Researcher: The target is a bacterial NIF system FeS cluster assembly NifU C-terminal domain-containing protein.

Target sequence: MRRKINAVLDEIRPYLQSDGGDVTLVDYVDGEVKVRLIGACSGCPSSTATLKNGIERRLKEALPEVEIVTSV

Starting binder: SEAERRERIIEMYAFLIELAEDAMAEARANGYSPKAKKRAADDWSALQSMVDRHPPPPDIQEKIDELEKEAKDILARNQ

A model of the two together, with the target as the first chain:
């Protein structure tokens, strides 16, 4: 499961890195994917919420088992 | 390379614009609920933050200008 999740994050990670940020997988438990958003969006709650929601959308499209994505 | 970084920034714009468009459409469909308006506001703010860091090319700026009008309309509506 973690390998599949990281494959999806890899589609977004270069975009974040080009803007000075990053995303890492922290944990996956019972349909909850925990990610850490670092860098350009870390000081802006609106950007964090937007990126979390976009990541969740992409993960659910690829991995129907994913129920929710949270940022830590 | 510089061209590759520019392409990734343009792709990030496409991603953020899609999120803002979806949030605004959801807000209109849900009768401008506070939750839907907040999502639209957050997505718009993320896009503006990107504009501040990486000025977009003219065609993307035109799309952002259209979204600004829609965002202002949605956020001006009271429940």
């Amino acid at each position: 499961m973690r390998r599949k999740i990281n494959a999806v994050l890899d589609e977004i990670r270069p975009y974040l890195q080009s803007d000075g940020g990053d995303v890492t997988l922290v944990d996956y438990v019972d349909g909850e994917v925990k990610v850490r958003l670092i860098g350009a969006c870390s000081g802006c709650p609106s950007s964090t919420a937007t990126l979390k929601n976009g990541i969740e959308r992409r993960l659910k499209e690829a991995l129907p088992e994913v129920e929710i994505v949270t940022s830590v | 390379s510089e061209a590759e970084r520019r392409e990734r920034i343009i792709e990030m714009y496409a991603f953020l614009i899609e999120l803002a468009e979806d949030a605004m459409a959801e807000a209109r469909a849900n009768g401008y609920s506070p939750k839907a308006k907040k999502r639209a506001a957050d997505d718009w703010s993320a896009l503006q933050s990107m504009v501040d860091r990486h000025p977009p090319p003219p065609d993307i700026q035109e799309k952002i200008d259209e979204l600004e009008k829609e965002a202002k309309d949605i956020l001006a509506r009271n429940q």

Modeller: All structures and outcomes here are computed predictions, not measurements.

Researcher: Is I9Y+D43Y likely to hurt the binder's interaction with the target?

Modeller: Yes, it likely hurts, leaving no reliable pose. Binder I9 grazes target S18, while D43 hydrogen-bonds to target T50. Tyrosine may be too bulky at either site. The starting binder remains the parent sequence.

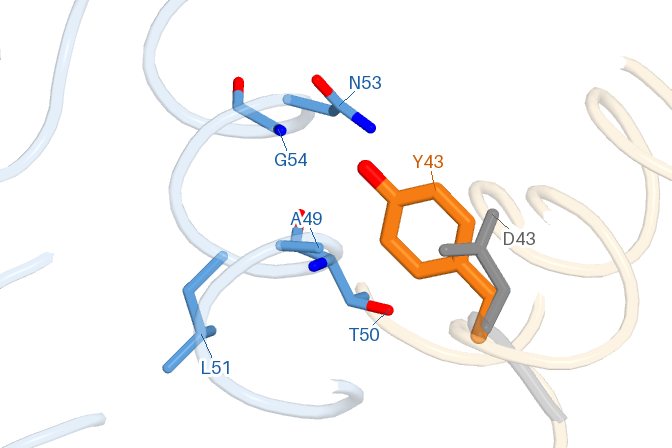
D43Y is overlaid on the parent's pose near target T50 and N53, with the old side chain gray, the new orange and target residues blue. Throughout, dashed lines are the polar contacts of just the one model drawn; the discussion ignores those that don't recur across predictions.

Researcher: Does binding survive F15H+R39L+M50A intact?

Modeller: No, it is predicted to weaken, and the placement becomes uncertain. Binder F15 rests against target I12, G54 and R58, whereas R39 and M50 only brush the target. Smaller, more polar histidine may suit that patch poorly.

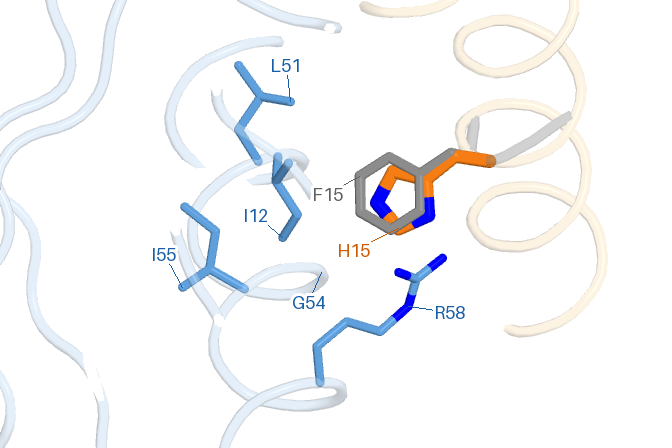
F15H is overlaid on the parent's pose near target I12, G54 and R58.

Researcher: Would ordering R8Y+M12G+M50L give me a better binder than I have now?

Modeller: Yes, a better predicted binder, which becomes the parent sequence. Binder Y8 keeps arginine's contact with target P14, and aromatic rings generally suit proline. G12 largely gives up target Y15, but L50 now packs there. Binder I9 also settles against target S18 and D19, and E18 pairs with target R58. No single edit can take the credit.

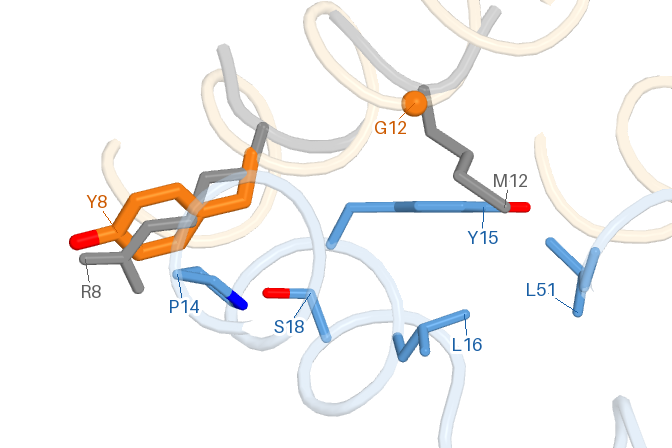
R8Y+M12G is shown near target P14 and Y15.

Researcher: Is D22E+S49D likely to hurt the interaction?

Modeller: Yes, it likely does, despite added contacts. Binder E22 keeps the salt bridge to target R57 and also reaches R58. Binder position 49 goes from grazing target C44 and S47 to hydrogen-bonding with S47. These contacts don't explain the decline.

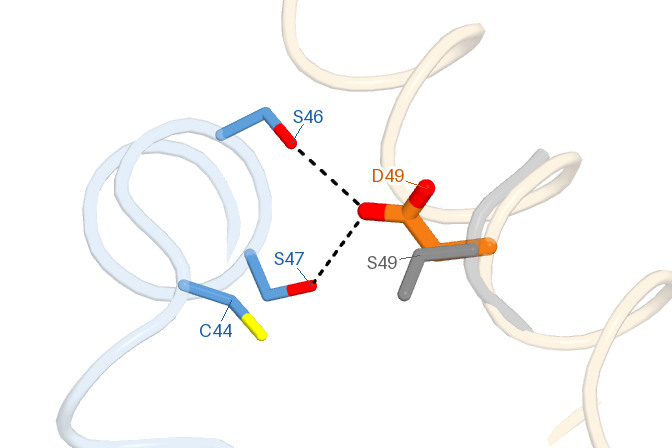
S49D is shown beside target C44, S46 and S47.

Researcher: Does binding survive R5E+E18K intact?

Modeller: No, predicted binding weakens sharply, with no dependable pose. In the parent sequence, R5 hydrogen-bonds to the backbone of target S18, and E18 pairs with target R58. Glutamate cannot donate that hydrogen bond, and lysine may repel the arginine.

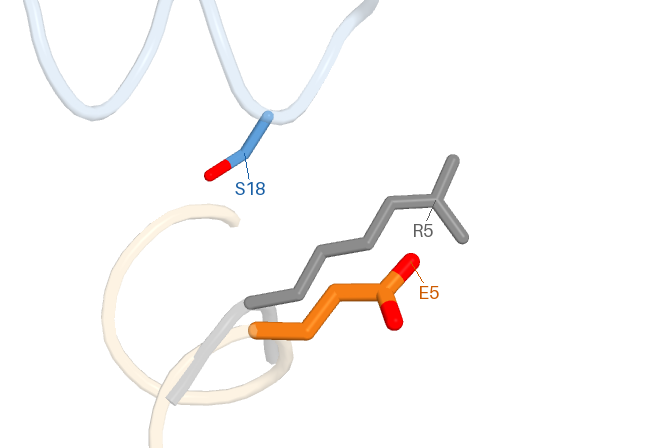
R5E is overlaid on the parent's pose beside target S18.

Researcher: Would ordering S45H+R53V give me a better binder?

Modeller: No, a much worse one in the prediction, and its position is unresolved. Binder S45 hardly meets target S46, but R53 forms a salt bridge with target D19. Short, uncharged valine cannot replace that, which is the likelier cause.

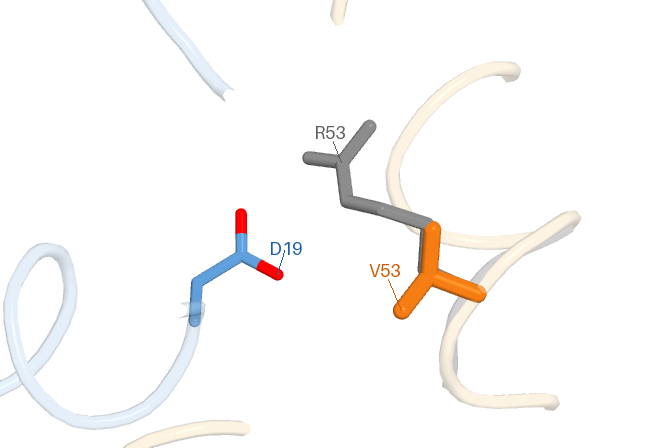
R53V is overlaid on the parent's pose near target D19.

Researcher: Is W44I+A76S likely to hurt the interaction?

Modeller: No, it should actually help, and it becomes the parent sequence. Neither position, in the binder's second and third helices, consistently touches the target before or after. Binder D43 even loses its packing against target T50, so the contacts leave the gain unexplained.

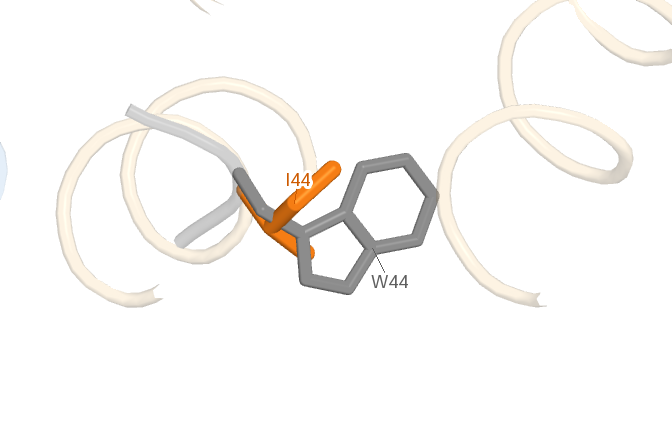
W44I is shown with no target residue close enough to draw.

Researcher: Does binding survive D43L+R53N intact?

Modeller: No, it is predicted to weaken greatly, and no convincing complex forms. Leucine cannot make binder D43's side-chain hydrogen bond to target T50, and neutral asparagine cannot make R53's salt bridge to target D19. Either loss could be responsible.

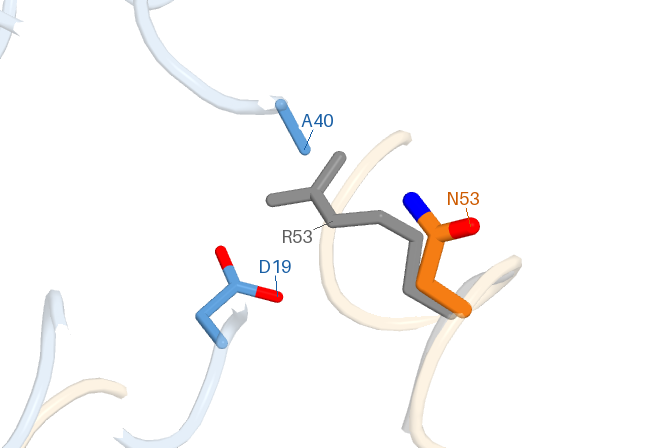
R53N is overlaid on the parent's pose near target D19 and A40.

Researcher: Would ordering R5K+L16M+L19K give me a better binder?

Modeller: No, a far worse predicted binder, without a settled pose. Binder R5 lies against target S18, L16 skims target Y15, T50 and L51, and L19 covers target G54. Lysine at 19 may put a charge where nonpolar packing is preferred.

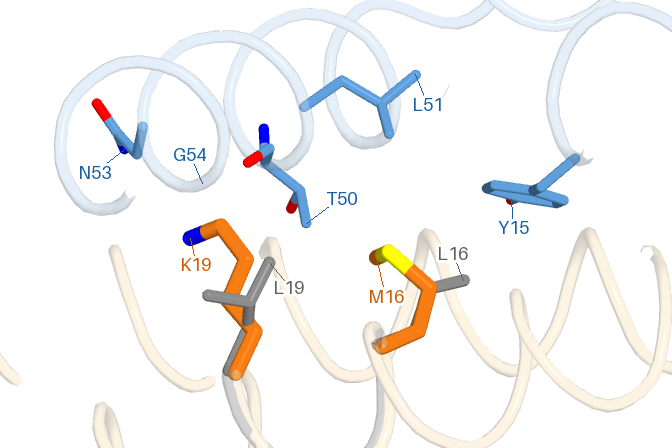
L19K+L16M is overlaid on the parent's pose near target Y15, T50 and G54.

Researcher: Is R5Q+I9V likely to hurt the interaction?

Modeller: Yes, it likely hurts badly, making the docking unreliable. Binder R5 and I9 both lean on target S18, and I9 also meets target D19. Both replacements are shorter and may fall short of that surface.

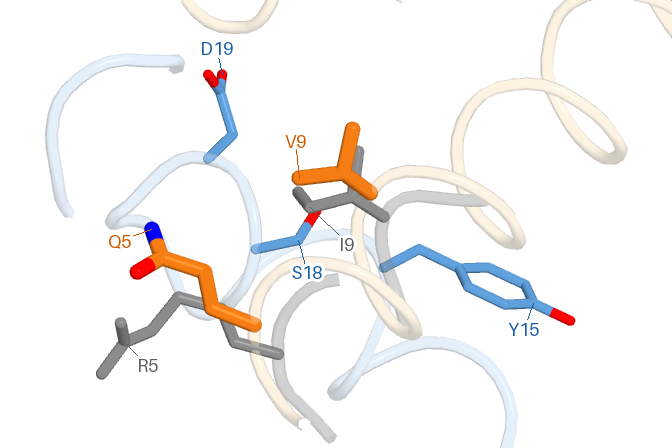
I9V+R5Q is shown near target Y15, S18 and D19.

Researcher: Does binding survive F15L+L19S+D43S intact?

Modeller: No, modelled binding drops steeply, with no trustworthy pose. Binder F15 and L19 both cover target G54, and D43 hydrogen-bonds to target T50. Glycine has no side chain to offer, so smaller binder residues may leave a gap above it.

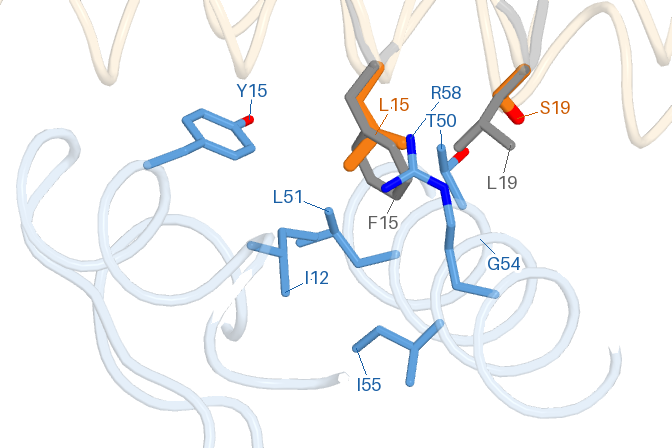
F15L+L19S is overlaid on the parent's pose near target I12, G54 and R58.

Researcher: Would ordering L16Q+L19Y+D22Q give me a better binder?

Modeller: No, a much worse one is expected, and its placement is unclear. Glutamine makes binder L16's light contact polar and removes the charge that pairs D22 with target R57. Tyrosine may also overfill L19's space above target G54.

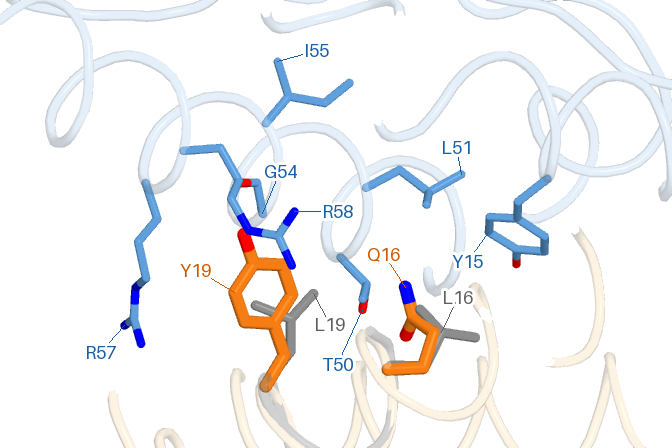
L19Y+L16Q is overlaid on the parent's pose near target L51, G54 and R57.

Researcher: Is G12Y+F15Y likely to hurt the interaction?

Modeller: Yes, probably severely, and no clear pose emerges. Binder G12 sits lightly against target Y15, where a ring could crowd the interface, although methionine fitted in the starting binder. F15Y adds a hydroxyl that may sit badly near target I12.

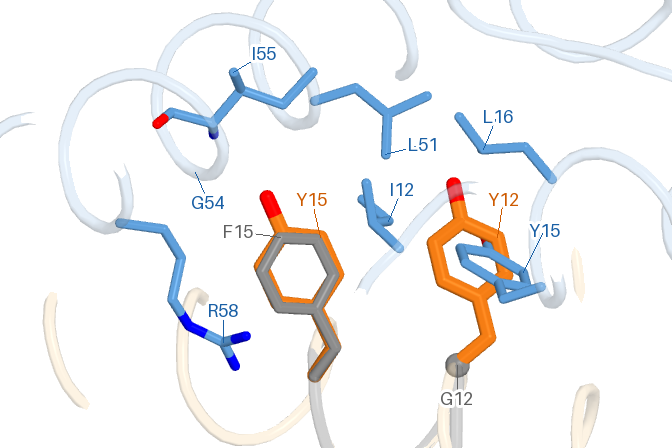
F15Y+G12Y is overlaid on the parent's pose near target I12, Y15 and G54.

Researcher: Does binding survive L16F+R39V+D42E intact?

Modeller: No, it weakens greatly in the prediction. Binder F16 packs more fully against target Y15, T50 and L51, V39 removes a positive charge near target R57, and binder R53 gains a hydrogen bond to target Y15. However, E42 loses aspartate's packing against target S46, keeping only the backbone hydrogen bond to T50. That loss may matter, but the contacts don't clearly explain so large a fall.

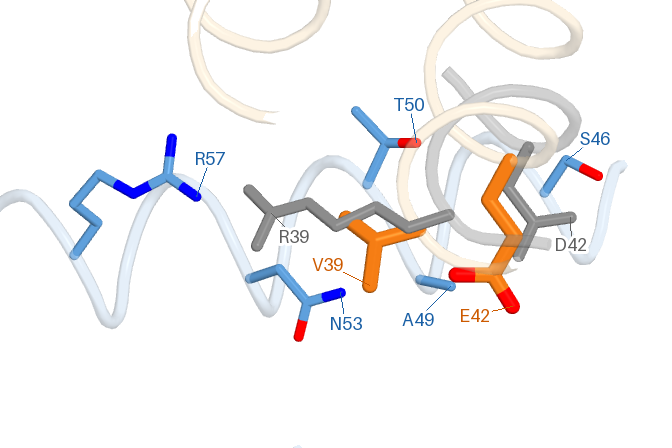
D42E+R39V is shown near target S46, T50 and R57.

Researcher: Would ordering V51A+N78P give me a better binder?

Modeller: Yes, a better predicted binder, and the new parent sequence. Neither binder position, in the second helix and the terminal loop, holds a lasting target contact before or after. Binder E26 gains a salt bridge to target R57, perhaps through a small shift in helix packing.

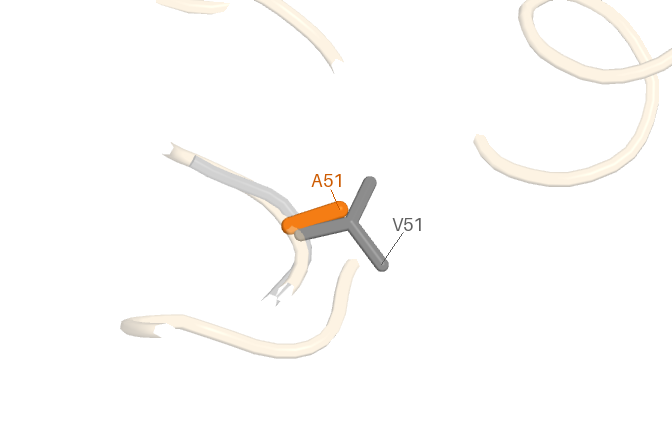
V51A is shown with no target residue close enough to draw.

Researcher: Is L19A+R53K likely to hurt the interaction?

Modeller: Yes, it likely hurts a great deal, leaving the pose in doubt. Alanine shrinks binder L19's cover over target G54. Lysine keeps R53's charge but may lack the reach and geometry to pair with target D19. Their effects can't be separated.

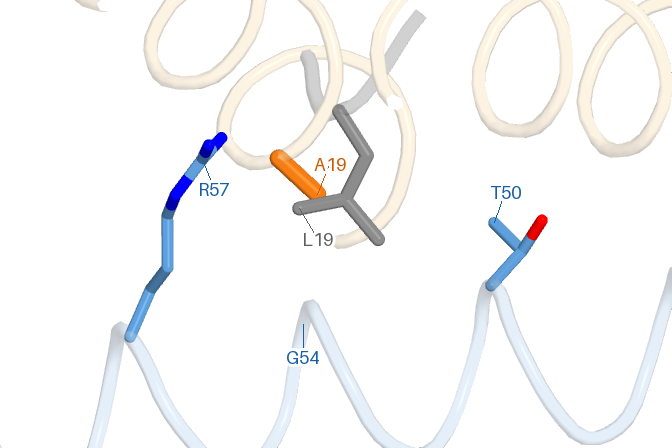
L19A is shown near target T50, G54 and R57.

Researcher: Does binding survive Y8M+L16Y intact?

Modeller: No, predicted binding falls sharply. Binder M8 only brushes target P14, where tyrosine packed, while Y16 presses on target T50 and L51. Binder E11 and F15 gain contact with target Y15, and R5 hydrogen-bonds to target S18's backbone. But the binder loses packing from I9 to target D19, F15 to target G54 and L50 to target Y15, suggesting a displaced interface.

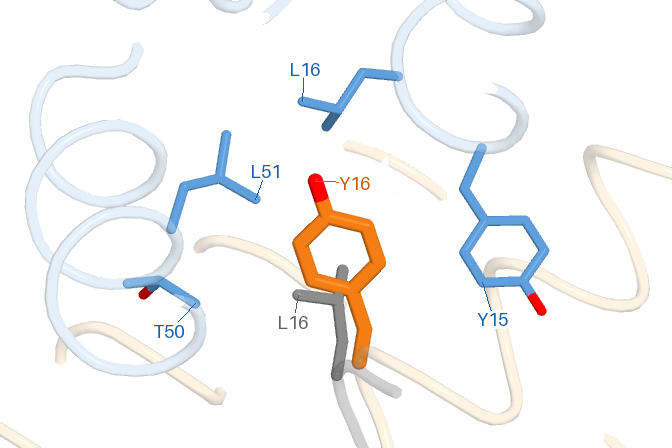
L16Y is shown near target Y15, T50 and L51.

Researcher: Which design is best overall, and what does this target want?

Modeller: The best carries R8Y+M12G+M50L, W44I+A76S and V51A+N78P. It has a confidently modelled interface and is predicted to be far better than the start.

Final binder: SEAERREYIIEGYAFLIELAEDAMAEARANGYSPKAKKRAADDISALQSLADRHPPPPDIQEKIDELEKEAKDILSRPQ

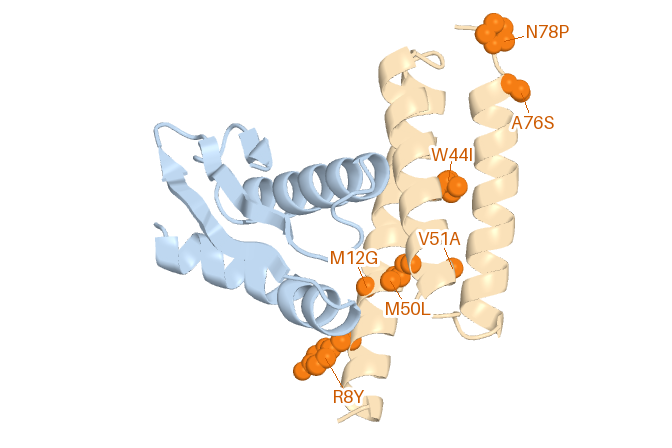
The final complex shows the target in pale blue, the binder in pale orange and side chains changed from the start as orange spheres.

The predictions favor closely fitted hydrophobic side chains on the binder: phenylalanine at 15 against target I12, G54 and R58, leucine at 19 over G54, tyrosine at 8 on P14, isoleucine at 9 by S18 and D19, and leucine at 50 on Y15. Small A46 fits against target S47 and T50.

They also favor matched polar partners. Binder D22 and E26 pair with target R57, D42 and D43 hydrogen-bond along target S46 and T50, R53 and H54 engage target D19, and R5 rests on target S18.

They disfavor variants that replace binder R5, F15, L19, D43 or R53, even conservatively, or put an aromatic ring at 16. Since edits always come in groups, these preferences are inferences. Extra contacts alone don't ensure a better prediction, and edits away from the interface can improve it.